An aspartate in a loop of the target, a spermine/spermidine acetyltransferase from Bacillota, marked the site where both domains of an antibody Fv converged. All structures here were predicted, and every verdict on binding came from scoring their interfaces, not from measurement.

Target sequence: MVRLAEVTADNWYQVAKLKFADSQKGFVALNSFSLAQAHYMPHCMPLAVYDDDTLVGFCMYGLDPEDGQYWIMRLMVDEKFQSRGYGRKAMELVLGIIRKDACGHAVYLSSEPENAWGKALYESLGFIPDGRVIDGEIVYKLEY

Starting Fv: VH: QVQLQESGPGLVKPSETLSLTCTVSGFPAAFYKNHWVRQAPGKGLEWLGVIAMEGRTEYNTPFTSRLTISVDTSKNQFSLKLSSVTAADTAVYYCARRNRRGDTHWGQGTLVTVSS VL: EIVLTQSPDFQSVTPKEKVTITCRASQSVLKALHWYQQKPDQSPKLLIKHASELASGIPSRFSGSGSGTDFTLTINSLEAEDAATYYCQQSYTLQWTFGQGTKLEIK

A model of the two together, with the target as the first chain:
């Protein structure tokens, strides 16, 4: 069963050691960088992705103080666990967390045009380009 | 409110290294993309390069051998170094950032004159 | 590299006239094309973002249109304070590029 968990003293090293698939290298920040970002930017919420007791991925979301909107800022699945639906399931769980905020009505993310895997995943979840491209990244929006 | 301010020496001798800093207030510098742009007197805007997360840099092709952009998170500063300068490098130097609303924040600019 | 070509390079205009400035990109930038005004000794000032969205505090006489490769900045009733140089800029890539500039002067 896929679940999200906090990153802690007990699992942070294994989270940092998760390995990107070749198709995602260059598009997603290292997990160690994201963990450091979350330390200094407390609105960033880093999460480990497990299938039962097996660590399979990492994601990060947050309510951005600059625009007041929820963003999904990071999503990766370890290269050993590709093509098993973990990315989609992790996104569904993060969206479930975000939807519990009574004031929210949309979720954003951005991705480079060359990130074909990310584009296919986000569109399959109902994300639609909102018309913005910021420093080479297309902005996607999901309304709920 | 994000603010950007450039600083550095206004006069640099030919063949030396031009060194500037951009001080950021409002958000941690390490989590921005920071662009450097210059403008020679009477000329247009020329993009020099950018530093993105994890210190990834991209430089405009004519500058790849001379330009270094870096970040110092302890001082919340970006830095620009341009080596082997000539009079052609005399310009106003700007740092700039685009936010999630699509606004661009510019520093006030700093004039650097390259003269013997 | 995405090259932006503005037209015209220079225009001398009469107050209250309509002014158009064009920007052509060497490849599609979707709507990631922005317009700046720059007066002497000042930083560039954002006018239009994402082809057609007016930036905060910018008078409604300014407007933008286009997508893909062809973009237009319009000033519908020129005022004397609009004498400046105008630049287009693309952010479709991480590497920004700027048009060469269009200088507007008042007759």
């Amino acid at each position: 069963m896929v679940r999200l968990a906090e990153v802690t003293a007990d699992n942070w090293y294994q989270v940092a050691k998760l390995k990107f698939a070749d198709s995602q290298k260059g598009f997603v920040a290292l997990n160690s960088f994201s963990l450091a970002q979350a330390h200094y930017m407390p609105h960033c919420m880093p999460l480990a992705v497990y299938d039962d007791d097996t660590l399979v991925g990492f994601c990060m979301y947050g309510l951005d103080p600059e625009d007041g909107q929820y963003w999904i800022m990071r999503l990766m699945v370890d290269e050993k666990f590709q093509s098993r639906g973990y990315g989609r399931k992790a996104m569904e769980l993060v969206l479930g967390i975000i939807r519990k905020d009574a004031c929210g009505h949309a979720v954003y993310l951005s991705s480079e045009p060359e990130n074909a895997w990310g584009k296919a995943l986000y569109e399959s979840l109902g994300f639609i380009p909102d018309g913005r491209v910021i420093d080479g990244e297309i902005v996607y929006k999901l309304e709920y | 409110q994000v603010q950007l301010q450039e600083s550095g020496p206004g006069l640099v001798k030919p063949s030396e290294t031009l060194s500037l800093t951009c001080t950021v207030s409002g958000f941690p510098a390490a989590f921005y993309k920071n662009h450097w742009v210059r403008q020679a007197p009477g000329k247009g805007l020329e993009w020099l390069g950018v530093i993105a997360m994890e210190g990834r840099t991209e430089y405009n092709t004519p500058f790849t051998s001379r330009l270094t952009i870096s970040v110092d998170t302890s001082k919340n500063q970006f830095s620009l170094k341009l080596s082997s300068v000539t009079a052609a490098d005399t310009a106003v130097y700007y740092c700039a950032r685009r936010n999630r609303r699509g606004d661009t924040h510019w520093g006030q600019g700093t004039l650097v004159t390259v003269s013997s | 590299e995405i090259v932006l070509t503005q037209s015209p390079d220079f225009q001398s205009v009469t107050p209250k006239e309509k002014v158009t400035i064009t920007c052509r990109a060497s490849q599609s930038v979707l709507k990631a094309l922005h317009w700046y005004q720059q007066k002497p000794d000042q930083s560039p000032k954002l006018l239009i973002k994402h082809a057609s969205e007016l930036a905060s505090g910018i008078p409604s006489r300014f407007s933008g249109s286009g997508s893909g490769t062809d973009f237009t900045l319009t000033i519908n009733s020129l005022e004397a304070e609009d004498a400046a140089t105008y630049y287009c800029q693309q952010s479709y890539t991480l590497q920004w590029t700027f048009g060469q500039g269009t200088k507007l002067e008042i007759k």

Binder residues are labelled VH or VL and numbered sequentially along each chain, not by an antibody scheme. The aspartate, target Asp135, initially formed hydrogen bonds with VH Lys33, VH His35, VL Ser91 and VL Trp96. Beside it lay the target's hydrophobic Val133 and Ile134. The site also included an acidic stretch (Asp64, Glu66, Asp67) and a helical surface (Phe33, Gln37, Tyr40).

## Mutant 1: VL 92

VL Tyr92Ile left predicted binding essentially unchanged. In CDR-L3, both side chains rested against target Val133, suggesting that this contact did not require a ring. The starting Fv remained the working design.

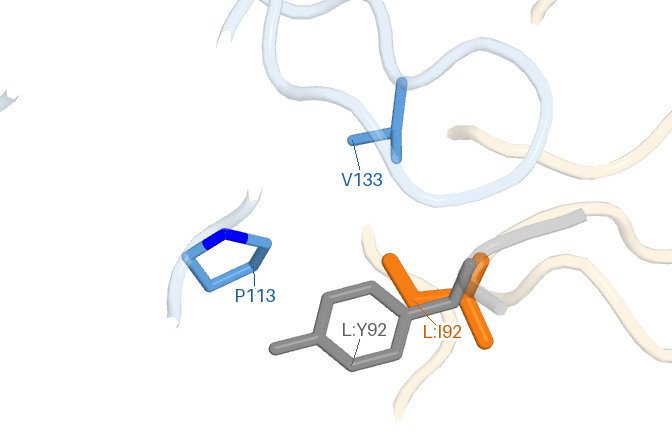
VL Tyr92Ile is shown with the old side chain in gray, the new one in orange, and target Pro113 and Val133 in blue. In every panel, a dashed line is a polar contact in that particular model; the text goes by what most predictions agree on, which may be fewer bonds.

## Mutant 2: VH 30 and 97

VH Ala30Ile/Arg97Asn was predicted to destabilize the complex severely and was discarded. VH Ala30 in CDR-H1 had only grazed target Phe33, while VH Arg97 in CDR-H3 had formed a salt bridge with target Glu66. The mutant could not be placed reliably on the target. Added bulk, lost charge or both may have been responsible.

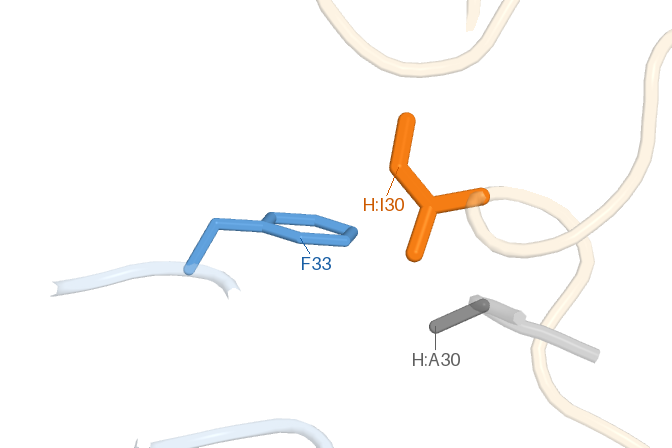
VH Ala30Ile is shown beside target Phe33.

## Mutant 3: VH 53

With VH Met53Glu, the modelled interface deteriorated, so methionine stayed. This CDR-H2 residue had packed against target Phe33 and Arg74, whereas glutamate merely brushed target Phe33 and Gln37. VH Phe31 also lost its contact with target Phe33, and VH Lys33 its hydrogen bond to the target Asp135 backbone. Despite the nearby arginine, no salt bridge appeared, and the position seemed better suited to nonpolar packing.

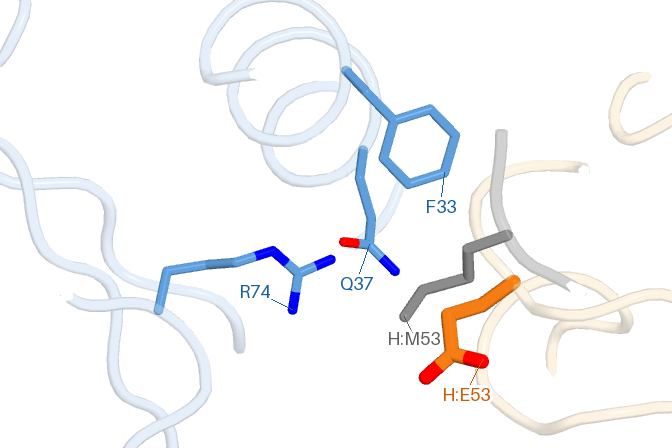
VH Met53Glu is shown with target Phe33, Gln37 and Arg74.

## Mutant 4: VL 32

VL Ala32Phe was far inferior by the score and was dropped. The CDR-L1 alanine had sat against target Val133, and phenylalanine yielded no trustworthy binding arrangement. A space that accommodated a methyl group probably had no room for a ring.

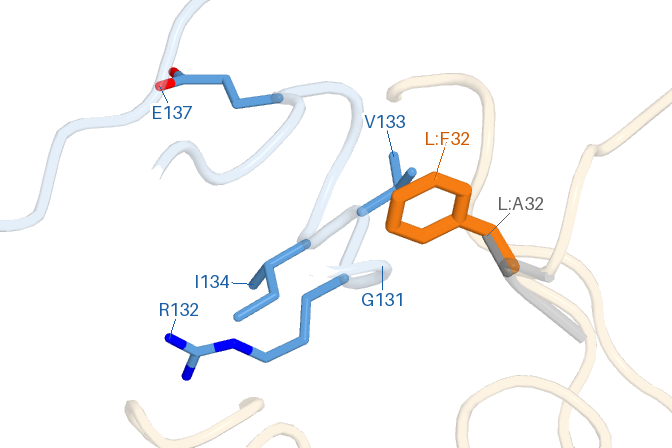
VL Ala32Phe is overlaid on the earlier design's pose, with target Gly131, Arg132, Val133, Ile134 and Glu137.

## Mutant 5: VH 99

VH Asn99Tyr was predicted to strengthen binding and entered the working design. In CDR-H3, asparagine had scarcely reached target Glu66 and Ile134, but tyrosine packed against that glutamate. Elsewhere, VH Phe27 met target His43, VH Pro28 met target Tyr40, and VL His50 met target Ile134. The broader packing apparently outweighed the loss of the salt bridge between VH Arg97 and target Glu66.

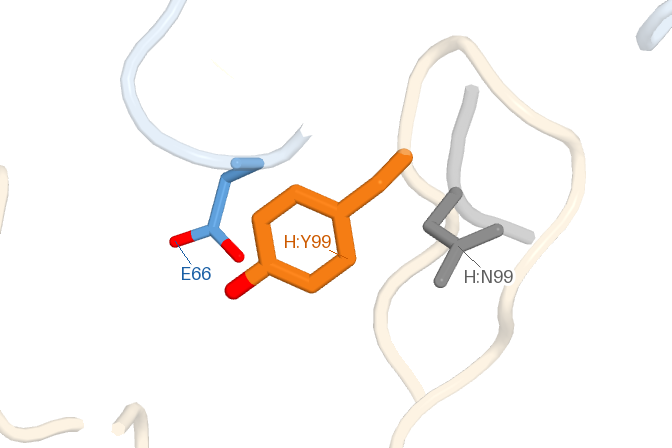
VH Asn99Tyr is shown beside target Glu66.

## Mutant 6: VH 28 and 101

The modelled interface improved with VH Pro28Ile/Arg101Leu, and both mutations were kept. VH Ile28 in CDR-H1 lay against target Tyr40, as proline had. In CDR-H3, VH Arg101 had contacted target Asp67 while holding its positive charge near target Arg132. Leucine packed against target Asp67, Trp71, Arg132 and Ile134.

The VH Arg97 salt bridge returned, VH Arg100 reached target Met73, and VL Lys31 gained a backbone hydrogen bond with target Gly131, although VH Phe27 and Tyr99 lost contacts. Replacing charge repulsion with nonpolar packing was a plausible explanation, but neither mutation was tested alone.

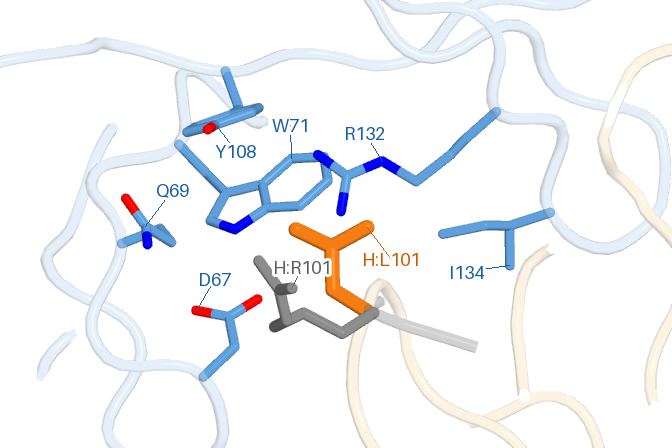
VH Arg101Leu is shown among target residues including Asp67, Trp71, Arg132 and Ile134.

## Mutant 7: VH 31 and 97

VH Phe31Gln/Arg97Asn was predicted to weaken binding greatly and was rejected. VH Phe31 in CDR-H1 had spanned target Phe33, Ala36, Gln37, Tyr40 and Met41; glutamine offered only a hydrogen bond to target Gln37. VH Asn97 made no lasting contact in place of the salt bridge, and VH Ile28, Tyr32 and Met53 lost packing too. Both mutants carrying VH Arg97Asn thus fared very poorly, but its effect could not be separated from that of the accompanying mutations.

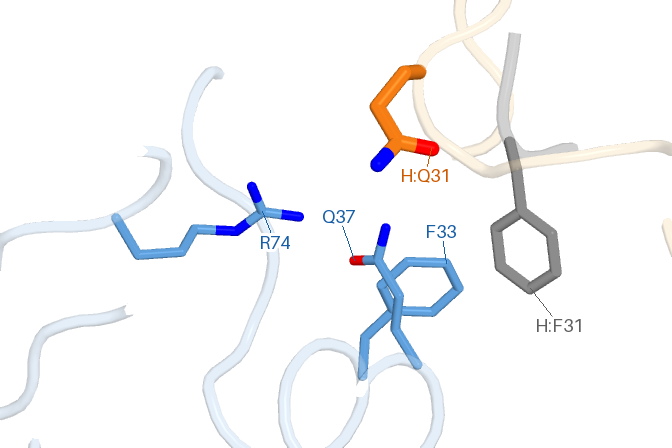
VH Phe31Gln is shown with target Phe33, Gln37 and Arg74, with the old binder overlaid on the new pose.

## Mutant 8: VL 30

VL Leu30Lys scored about level with the working design and was not adopted. Either CDR-L1 residue leaned on target Val133, presumably because lysine's hydrocarbon stem could stand in for leucine.

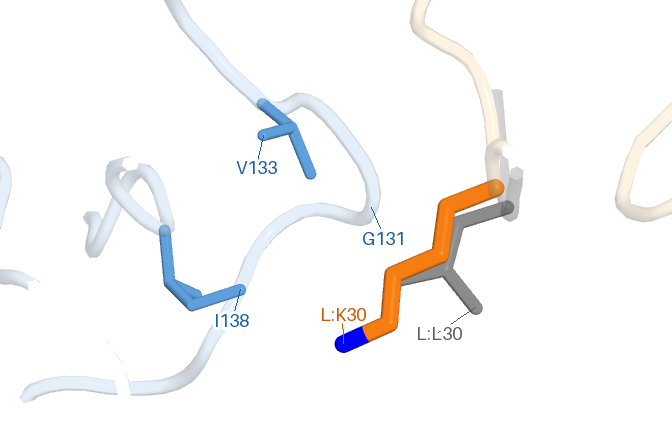
VL Leu30Lys is shown with target Gly131, Val133 and Ile138.

## Mutant 9: VL 93

After VL Thr93Asn, the predicted stability of the complex hardly moved, and threonine was retained. Both small polar residues only skimmed target Asp135 and Gly136, consistent with a minor role for this CDR-L3 side chain.

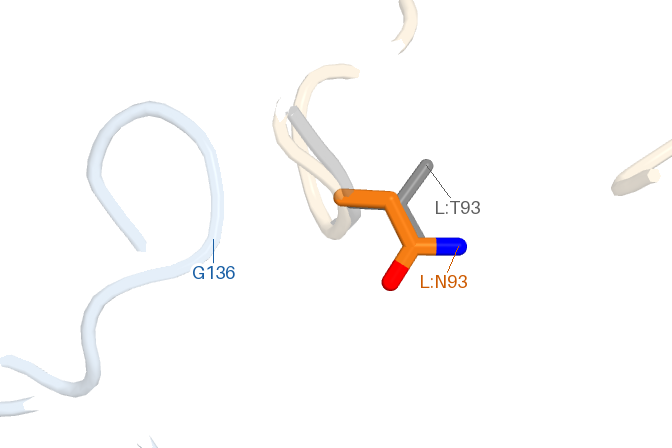
VL Thr93Asn is shown near target Gly136.

## Mutant 10: VL 91 and 92

VL Ser91Phe/Tyr92Ile was inferior by the score and was set aside. VL Ser91 in CDR-L3 had hydrogen-bonded to the backbone of target Val133 and, through its own backbone, to target Asp135 and Gly136. Phenylalanine kept only the bond to Asp135. VL Ile92 still contacted target Val133 and picked up a backbone bond to target Gly136. However, VL Lys31 lost its hold on target Gly131, and VL Glu53 its salt bridge with target Arg132. Since VL Tyr92Ile alone had been neutral in the starting Fv, replacing the small serine was the likelier cause.

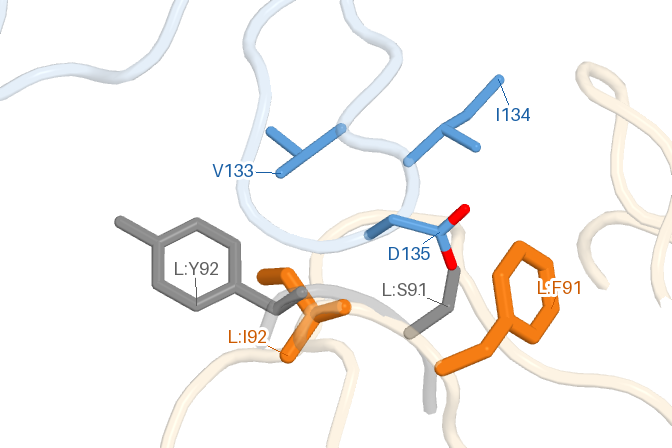
VL Ser91Phe/Tyr92Ile is shown with target Val133, Ile134 and Asp135.

## Mutant 11: VH 30 and 54, VL 31

VH Ala30Tyr/Glu54Tyr together with VL Lys31Leu was predicted to destabilize the complex, and none was kept. VH Tyr30 gained packing against target Phe33. VH Tyr54 in CDR-H2 preserved glutamate's contacts with target Ala29, Leu30 and Phe33, including the hydrogen bond to the Leu30 backbone. VL Leu31 in CDR-L1 still held target Gly131 and added target Arg132. These contacts did not explain the decline.

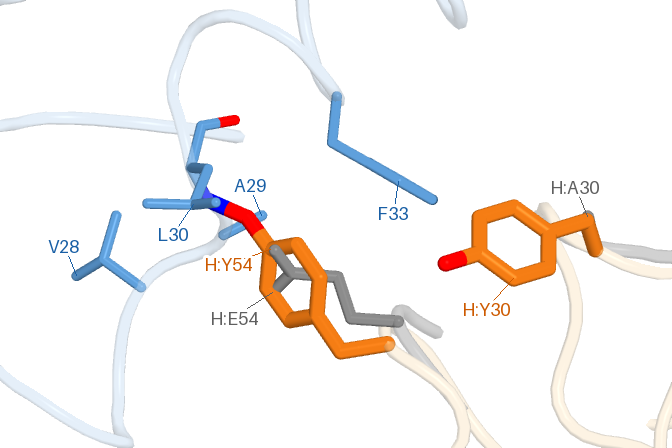
VH Ala30Tyr/Glu54Tyr is shown with target Val28, Ala29, Leu30 and Phe33.

## Mutant 12: VH 34 and 99

VH Asn34Leu/Tyr99Asn made no appreciable difference to the modelled interface, so the working design stood. Neither residue at VH 34 in CDR-H1 engaged the target consistently. VH Tyr99 by now made only glancing contacts, as did the restored asparagine, and packing by VH Arg100 and Leu101 diminished while Arg100 gained a backbone hydrogen bond to target Arg132. Tyrosine's earlier advantage may have depended on its surroundings, or the second mutation may have masked its loss.

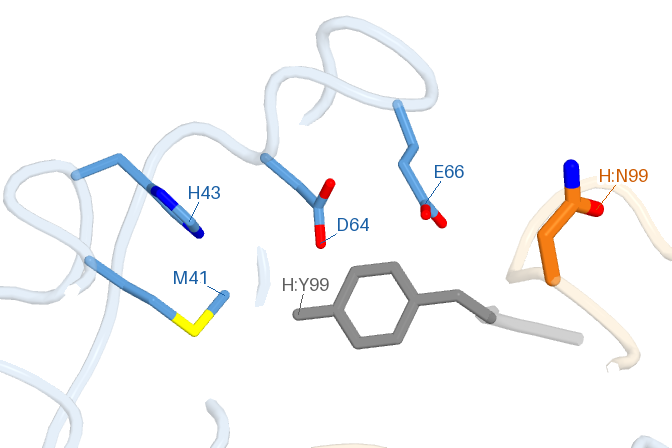
VH Tyr99Asn is shown with target Met41, His43, Asp64 and Glu66.

## Mutant 13: VH 98

VH Arg98Met was predicted to stabilize the complex and was carried forward. In the working design, this CDR-H3 arginine had packed against target Asp135; methionine reached both that residue and target Ile134. VH Lys33 regained its hydrogen bond to the target Asp135 backbone, VH Tyr99 returned to target Glu66, and the VH Arg100 backbone bonded to target Arg132, although VH Arg100 and Leu101 shed some packing. A flexible nonpolar side chain apparently suited the isoleucine's surface, even with an aspartate next door.

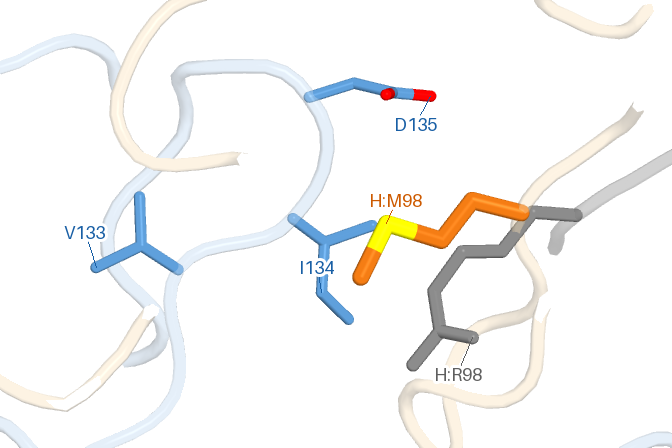
VH Arg98Met is shown with target Val133, Ile134 and Asp135.

## Mutant 14: VH 56, 58 and 99

VH Arg56Lys/Glu58Lys/Tyr99Arg was superior by the score and became the working design. In CDR-H2, VH Arg56 had just grazed target Gly26, while VH Glu58 and both new lysines had no persistent partner. VH Arg99 packed against target Glu66, as tyrosine had. The contacts therefore offered no clear explanation. Greater positive charge may have complemented the acidic site at a distance, but no single mutation could be credited.

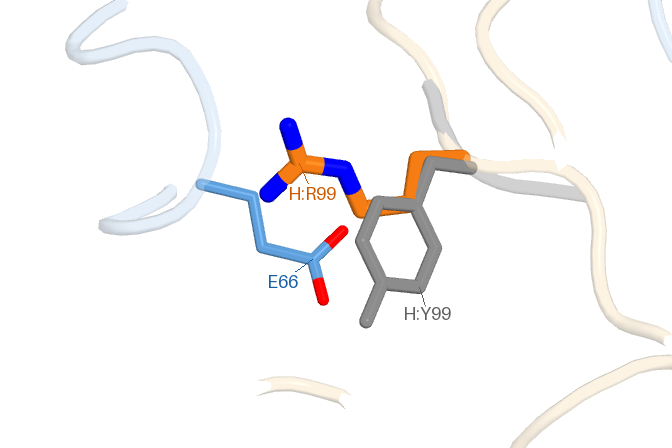
VH Tyr99Arg is shown beside target Glu66.

## What the predictions favored

Mutant 14 was the best design overall, far superior to the start by the score and with a confidently modelled interface. It carried VH Pro28Ile/Arg56Lys/Glu58Lys/Arg98Met/Asn99Arg/Arg101Leu and an unchanged VL.

Final Fv: VH: QVQLQESGPGLVKPSETLSLTCTVSGFIAAFYKNHWVRQAPGKGLEWLGVIAMEGKTKYNTPFTSRLTISVDTSKNQFSLKLSSVTAADTAVYYCARMRRLGDTHWGQGTLVTVSS VL: EIVLTQSPDFQSVTPKEKVTITCRASQSVLKALHWYQQKPDQSPKLLIKHASELASGIPSRFSGSGSGTDFTLTINSLEAEDAATYYCQQSYTLQWTFGQGTKLEIK

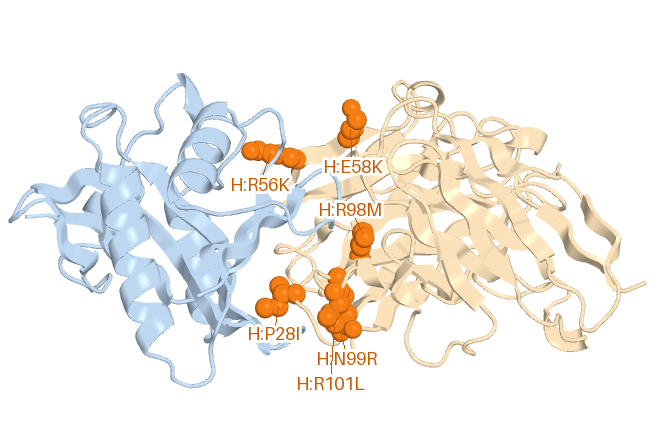
The final complex is shown with the target in pale blue, the binder in pale orange, and side chains that differ from the start as orange spheres.

The favored designs surrounded target Asp135 with hydrogen bonds from VH Lys33, VH His35, VL Ser91 and VL Trp96. They met its hydrophobic neighbours with a small alanine at VL 32 and methionine at VH 98, and covered the surface around target Phe33 with an aromatic ring at VH 31 and a nonpolar chain at VH 53.

Charge appeared useful according to its location. VH Arg97 and Arg100 formed salt bridges with target Glu66 and Asp64, respectively, while the best design had uncharged leucine at VH 101, where arginine had approached a like charge. Tyrosine or arginine at VH 99 could reach target Glu66, and VL 30, 92 and 93 tolerated the single substitutions tried.

The predictions argued against a bulky ring at VL 32 and probably VL 91, against glutamate at VH 53, and against giving up the VH Phe31 ring and the VH Arg97 charge together.